# Designing an antibody Fv against peroxisomal protein 2

The target was peroxisomal protein 2 from Schizosaccharomyces pombe: MTHNTMLQRFNGLLEPTHLYIVSVVAYSACNRPDKISGIAKEAMEHVGPSIYPKLREALVKSSPLVGFPRTINSLREMTTNIPPPFPDEFARAADADIDTGKRGKIYFEKTYGKVTQRVLRSMQSSSLDLANIALDYAYGKVLSFNEVVSPLETSLMIIAALVPQDVNPQLRGHLKGALNHGATKEQVMSARNIALEISKECGIQFKGDIETL

The starting Fv, numbered sequentially along each chain: VH: EVQLVQSGAEVKKPGSSVKVSCKASGGTFSDYAISWVRQAPGQGLEWMGVIIPIFGAANYAQKFQGRVTITADESTSTAYMELSSLRSEDTAVYYCARDLWFGEDYFDYWGQGTLVTVSS VL: NFMLTQPHSVSESPGKTVTISCTRSSGSIADNYVQWYQQRPGSAPTTVIYEDNQRPSGVPDRFSGSIDSSSNSASLTISGLKTEDEADYYCQSYDSSNHEWVFGGGTKLTVL

Modelled complex:
Amino acid sequence: MTHNTMLQRFNGLLEPTHLYIVSVVAYSACNRPDKISGIAKEAMEHVGPSIYPKLREALVKSSPLVGFPRTINSLREMTTNIPPPFPDEFARAADADIDTGKRGKIYFEKTYGKVTQRVLRSMQSSSLDLANIALDYAYGKVLSFNEVVSPLETSLMIIAALVPQDVNPQLRGHLKGALNHGATKEQVMSARNIALEISKECGIQFKGDIETL
Amino acid sequence: EVQLVQSGAEVKKPGSSVKVSCKASGGTFSDYAISWVRQAPGQGLEWMGVIIPIFGAANYAQKFQGRVTITADESTSTAYMELSSLRSEDTAVYYCARDLWFGEDYFDYWGQGTLVTVSS
Amino acid sequence: NFMLTQPHSVSESPGKTVTISCTRSSGSIADNYVQWYQQRPGSAPTTVIYEDNQRPSGVPDRFSGSIDSSSNSASLTISGLKTEDEADYYCQSYDSSNHEWVFGGGTKLTVL
């Protein structure tokens, strides 16, 4: 028997809202959608119904990292097992009136700071088209929309999505990038450690040690 | 413990080629790039190029373009630097260094160096 | 295409403080991180400062790095100088335009 609640299991590592965001995204990345409704119910009980749209947006935002199939299944588990407390809406409806490509570029540059150009070059060395898709789609349309899930919360979510995938180069960039978006070193390491513990529970096998700050 | 171990010293004739190896241990080879740096006797450090093993992609300093080839073998965790059309000016110690190419921009570990002497 | 210029040599007495400069010829020193490497005679270089001012594990806190945008330079400062600090020191930064690593010319530190 594990702990009764995520809050008891990871007591004091993150504030509750951050803990629940990291937890649902880590389980989604591990292909354990069956864990998500229980965590969402705990989150609503402890924080209140206002956390439900945050958890939904965190999962939506994780889709460029986790992939659409796992994200779809994770969202379905939430919606079929928990009556949504608020109507669903097009959160990004106002994006039609702005240059999301520019917003994404600014977000990408804040994430990577002085290493921005080398990171961009490395993606381009794999594929020019992939680098453009990452900037225009992943950063532009998805990650840089911060009206529901903040830049700090987004960075913790990204860490939770990446740890189970065993991708130390990309994780290294986002551990540092979380600091650039206002996370403390303690918040970053807690998110990483929670996601690592969840990954081990889910049977994820790693090639070696997972990156730290 | 991260360690980069290079092949032994070589003596070469002008016009020939040399291939230096760099075996990495104590980490996951595909998580890092390998840069090559040389140092002629009494001189400073000179960057030659880099390979990112997961992509098989190499970049070379303009000075060495056309004479240097940098490759990697993931199955043996080994990078290679081959310098062709050797001249006496290529006499140097050749170092490999682990390059944190994504998210951080520096060399964290260096190989012990390989002396290449070009003489008749 | 920029160069990093260091003094050829510096010297100072044990227990004192020395500063080694690294001046960037074009573009801003602040645009890219600066690293510092120590090389003792007959040995491979080792990292003493990365990302402008960070120390790897095991490097004493008497080593520090700084950036001065007004002089377009980086500095390595070694306080409480010890005879074991006698070495060559190289700065390094990334040229984003040409996708090349650039080293400074090196500074010989003598501890007398």

All structures and binding outcomes here were predicted by computation, and none came from an assay.

## Contacts across both chains

The first variant changed heavy aspartate 105 to valine, light alanine 30 to arginine and light serine 96 to tyrosine. With these in place, predicted binding fell sharply, and the parent was kept. Heavy Asp105 had touched target Val115 and formed a salt bridge with target Arg118, the light Ala30 backbone had hydrogen-bonded to target Lys114, and light Ser96 had rested against target Gln117. The variant could not be placed reliably on the target, so no single mutation could be blamed.

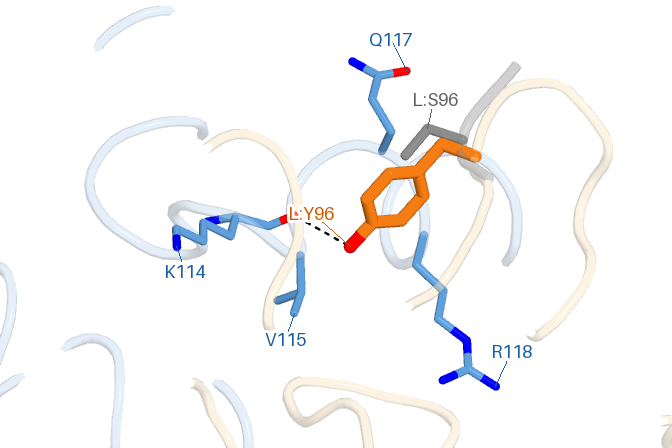
Light serine 96 to tyrosine, with the old side chain gray, the new one orange, and target Lys114, Val115, Gln117 and Arg118 blue. Only one of the repeated predictions is pictured each time, with dashes for its possible hydrogen bonds; only those that persist from model to model count as bonds in the text.

After heavy serine 30 to glutamate and heavy phenylalanine 55 to tyrosine, the modelled complex stayed about as strong as before. Heavy Glu30 lay against target Lys207, which serine had only grazed, and heavy Tyr55 hydrogen-bonded to target Gln170. The added contacts brought no clear benefit, and neither mutation was kept.

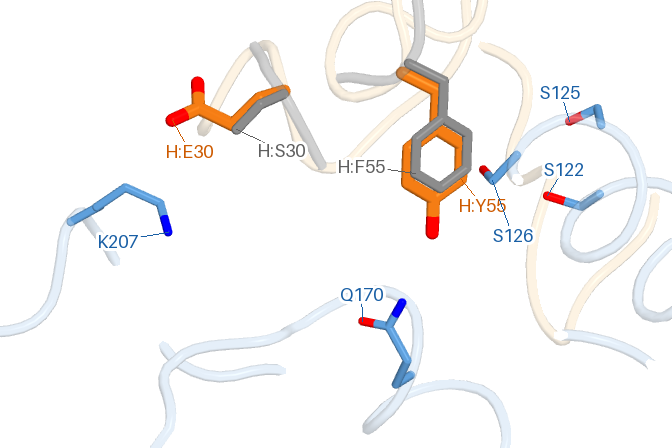
Heavy phenylalanine 55 to tyrosine and serine 30 to glutamate, with target Ser122, Gln170 and Lys207.

The next variant combined heavy threonine 28 to arginine, alanine 57 to threonine and glutamate 104 to tyrosine. Its predicted interface was better, and it became the parent. Heavy Arg28 kept threonine's contact with target Lys207 and added a salt bridge to target Asp166. Heavy Tyr104 lay against target Arg172 and Lys176, where glutamate had contacted only the arginine, while heavy Thr57 just brushed target Ser125.

Backbone hydrogen bonds also appeared from heavy Trp101 to target Arg172 and from heavy Gly103 to target Lys176. The new charge pair and an aromatic ring against long basic side chains were both plausible contributors, but neither was tested alone.

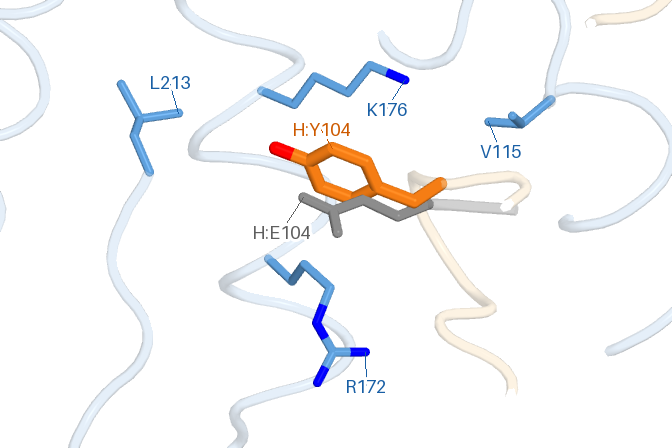
Heavy glutamate 104 to tyrosine, with target Val115, Arg172, Lys176 and Leu213.

## Around target Arg118

Heavy alanine 33 to threonine rendered the binder less potent in the prediction and was dropped. Alanine had made no steady contact, and threonine only grazed target Arg118. Heavy Tyr104 gained a backbone hydrogen bond to that arginine, but heavy Tyr32 lost contact with target Arg172, and heavy Phe102 with target Gln170. The branched side chain may have nudged its neighbours out of position.

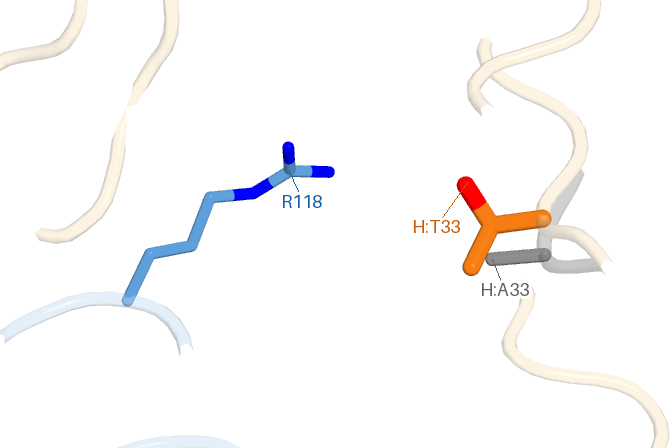
Heavy alanine 33 to threonine, with target Arg118.

Computationally, the binder carrying heavy aspartate 99 to glutamate and leucine 100 to proline bound comparably to the parent, which was retained. The longer acid preserved the salt bridge to target Arg118, suggesting that either length could serve. Heavy Pro100 made fuller contact with target Arg172 than leucine had, while light Ser96 came away from target Gln117.

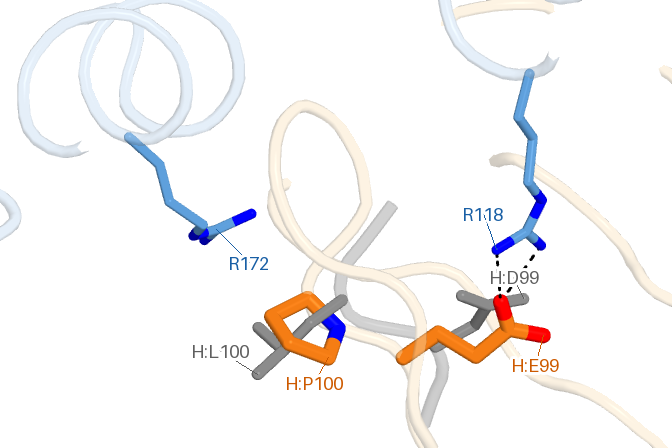
Heavy leucine 100 to proline and aspartate 99 to glutamate, with target Arg118 and Arg172.

With heavy valine 50 to glutamate in place, predicted binding rose slightly, and the mutation was carried forward. Valine had made no steady target contact, whereas glutamate formed a salt bridge with target Arg118. Heavy Tyr104 gained a backbone hydrogen bond to the same arginine, and heavy Trp101 lost its bond to target Arg172. The gain may have been small because heavy Asp99 and Asp105 already offset the charge on target Arg118.

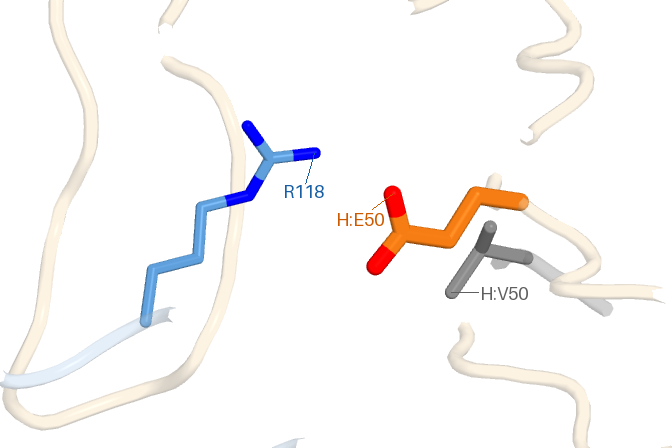
Heavy valine 50 to glutamate, with target Arg118.

## Light CDR3 and the target's basic residues

Following light asparagine 98 to aspartate, the computed complex held about as well as before, and the parent stayed. Neither side chain contacted the target steadily, so the added charge apparently had no partner. A new contact between heavy Ile54 and target Pro169 made no evident difference.

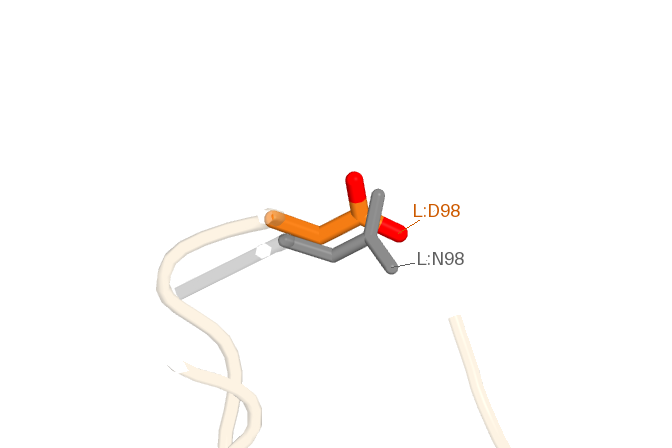
Light asparagine 98 to aspartate, with no target residue near enough to draw.

Another variant reverted heavy glutamate 50 to valine and heavy tyrosine 104 to glutamate, and changed light histidine 99 to tyrosine. Its predicted interface was far worse than the parent's, and it was discarded. Heavy Val50 gave up the salt bridge to target Arg118. Light Tyr99 still touched target Arg121 but lacked histidine's hydrogen bond. Heavy Glu104 gained a salt bridge to target Lys176, yet the backbone hydrogen bonds from heavy positions 100, 103 and 104 disappeared. One new charge pair apparently could not cover these losses.

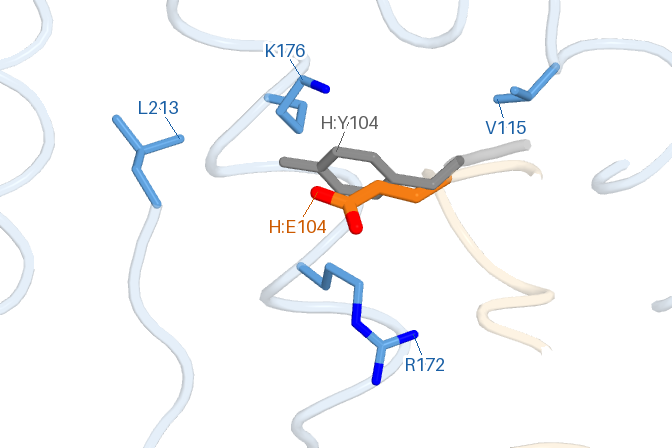
Heavy tyrosine 104 to glutamate, with target Val115, Arg172, Lys176 and Leu213.

## Heavy CDR2 and CDR3 against the target helices

Heavy isoleucine 52 to tyrosine, phenylalanine 55 to glycine, leucine 100 to isoleucine and phenylalanine 102 to tryptophan together left predicted binding potency about the same, so the parent stood. Heavy Trp102 kept phenylalanine's contacts with target Tyr112, Val119, Pro169 and Gln170, reached target Ser122 and Met123, and hydrogen-bonded to target Tyr112. Heavy Ile100 behaved like leucine, and heavy Tyr52 only skimmed target Arg118. Heavy Gly55 lost the contact with target Ser122, and heavy Asp31 came near the like-charged target Glu211, which may have offset the larger ring's gains.

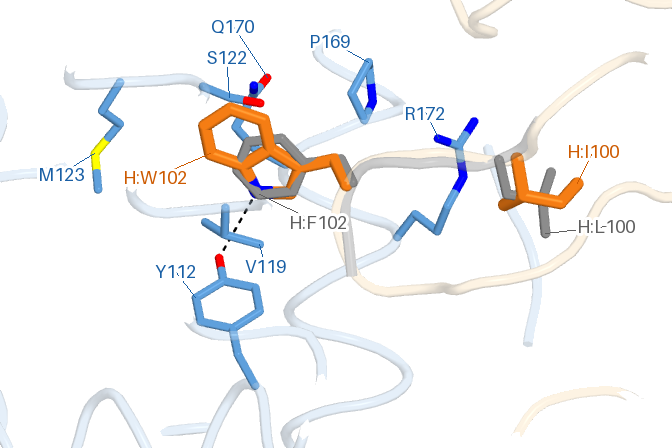
Heavy phenylalanine 102 to tryptophan and leucine 100 to isoleucine, with target Tyr112, Val119, Met123, Pro169 and Arg172.

In the computation, the binder carrying heavy glutamate 50 to valine, glycine 103 to serine and tyrosine 104 to glutamate bound less well than the parent and was set aside. Heavy Ser103 hydrogen-bonded to target Arg172, and heavy Glu104 paired with target Lys176. However, the salt bridge from heavy position 50 and the backbone hydrogen bonds from heavy positions 100, 103 and 104 were again lost. Both variants with these two reversions fared worse, which supported heavy Glu50 and Tyr104 as a pair.

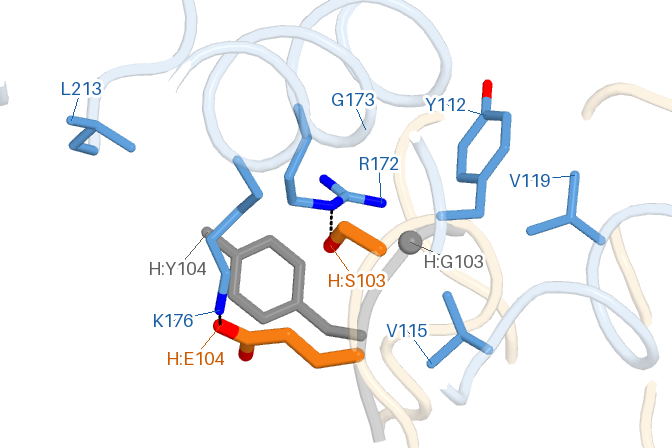
Heavy glycine 103 to serine and tyrosine 104 to glutamate, with target Val115, Arg172, Gly173 and Lys176.

With heavy tryptophan 101 to tyrosine, phenylalanine 102 to tryptophan and aspartate 105 to glutamine in place, predicted binding stayed level, and the parent was unchanged. Heavy Trp102 made the same broad contacts plus a backbone hydrogen bond with target Gly173. In exchange, heavy Tyr101 and Phe55 did not hold the parent's contacts with target Ser122, and heavy Gln105 touched target Val115 without aspartate's salt bridge to target Arg118. Gains and losses seemed to cancel.

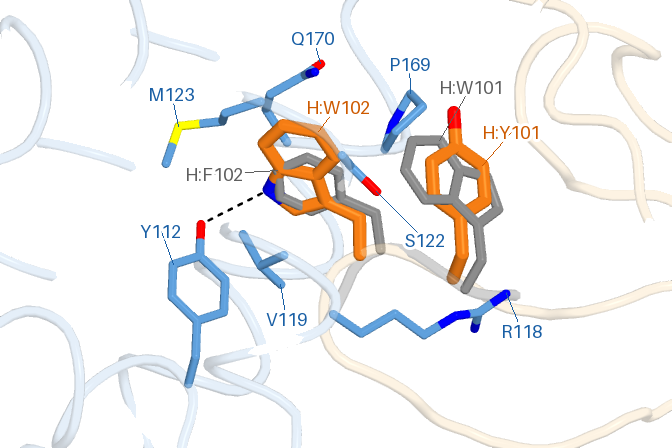
Heavy phenylalanine 102 to tryptophan and tryptophan 101 to tyrosine, with target Tyr112, Arg118, Ser122, Met123 and Pro169.

Owing to heavy isoleucine 52 to tyrosine, phenylalanine 55 to glycine, phenylalanine 102 to tryptophan and aspartate 105 to glutamine, the modelled complex strengthened slightly, and this variant became the parent. Heavy Trp102 again reached target Ser122 and Met123 and hydrogen-bonded to target Tyr112, which an indole can do and a phenyl ring cannot. Heavy Tyr52 and Gln105 made only glancing contacts, and heavy Gly55 made no steady ones. Heavy Trp101 regained its backbone hydrogen bond, while heavy Leu100 and Tyr104 lost theirs.

Unlike the earlier variants with heavy Trp102, this one retained both heavy Leu100 and Trp101. The contacts did not clearly explain its edge, so the credit belonged to the combination.

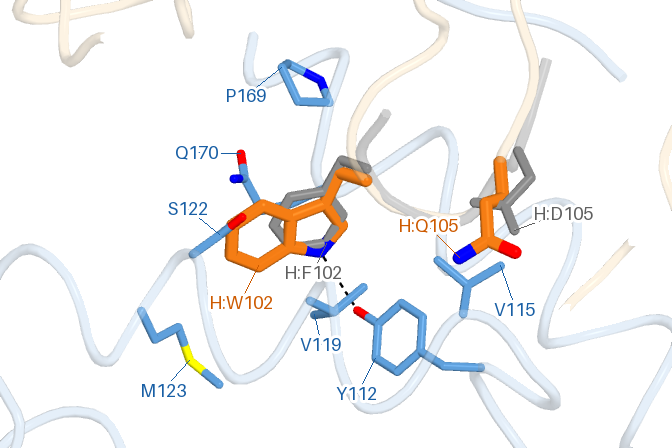
Heavy phenylalanine 102 to tryptophan and aspartate 105 to glutamine, with target Tyr112, Val115, Val119, Met123 and Pro169.

## Light CDR1 near target Lys114

For light asparagine 32 to tryptophan, the predicted interface was worse than the parent's, and the mutation was dropped. Asparagine had brushed target Lys114, whereas tryptophan settled against target Gln117. Although some contacts appeared elsewhere, light Tyr94 and light Trp101 both lost target Arg118, and heavy Trp101 lost target Ser122. Accommodating the bulky ring probably shifted these aromatic residues.

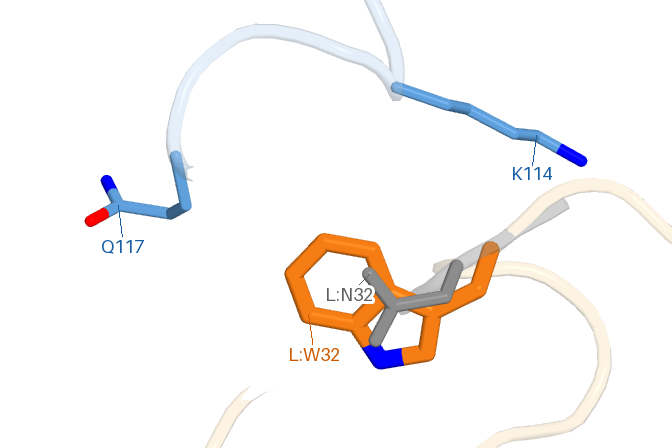
Light asparagine 32 to tryptophan, with target Lys114 and Gln117.

Light tyrosine 33 to glutamate made the binder less potent in the model and was also rejected. Tyrosine had covered target Lys114 and Val115. Glutamate kept the lysine contact and gained a salt bridge to target Lys176, but lost the valine. Heavy Trp101 also lost its contact with target Ser122 and its bond to target Arg172. The ring's nonpolar surface seemed to be worth more here than an extra charge pair.

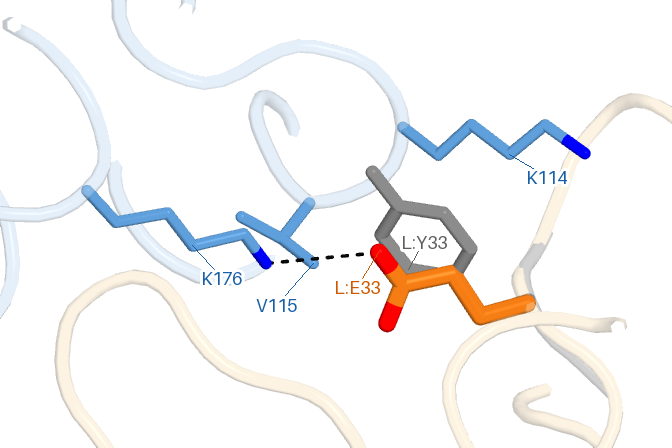
Light tyrosine 33 to glutamate, with target Lys114, Val115 and Lys176.

## The whole interface

The best design carried heavy Arg28, Glu50, Tyr52, Gly55, Thr57, Trp102, Tyr104 and Gln105 with an unchanged light chain, and was predicted to bind far better than the start, with a confidently modelled interface: VH: EVQLVQSGAEVKKPGSSVKVSCKASGGRFSDYAISWVRQAPGQGLEWMGEIYPIGGTANYAQKFQGRVTITADESTSTAYMELSSLRSEDTAVYYCARDLWWGYQYFDYWGQGTLVTVSS VL: NFMLTQPHSVSESPGKTVTISCTRSSGSIADNYVQWYQQRPGSAPTTVIYEDNQRPSGVPDRFSGSIDSSSNSASLTISGLKTEDEADYYCQSYDSSNHEWVFGGGTKLTVL

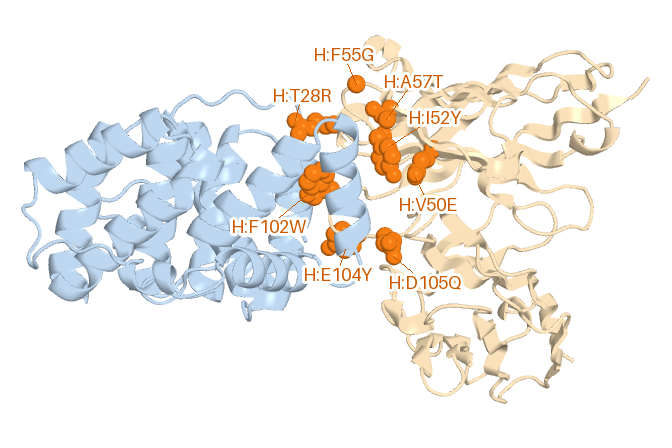
The final complex, with the target pale blue, the binder pale orange and side chains that differ from the start as orange spheres.

The predictions favored an aromatic heavy CDR3 against the target helices: heavy Trp101 on target Ser122 and Pro169, a large ring at heavy 102 among target Tyr112, Val119 and Pro169, and heavy Tyr104 along target Arg172 and Lys176. Target Arg118 was best served by acids at heavy 50 and 99, flanked by light Tyr94 and Trp101, while the acid at heavy 105 could give way to glutamine.

Around that core, the favored design paired heavy Arg28 with target Asp166, heavy Asp31 with target Asn168, and light His99 with target Arg121. Light Glu51 and Asp52, never varied, formed salt bridges to target Lys176 and Lys114 respectively. The predictions favored keeping heavy Ala33 small and light Tyr33 aromatic, and avoiding both tryptophan at light 32 and new salt bridges to target Lys176 that cost an aromatic contact.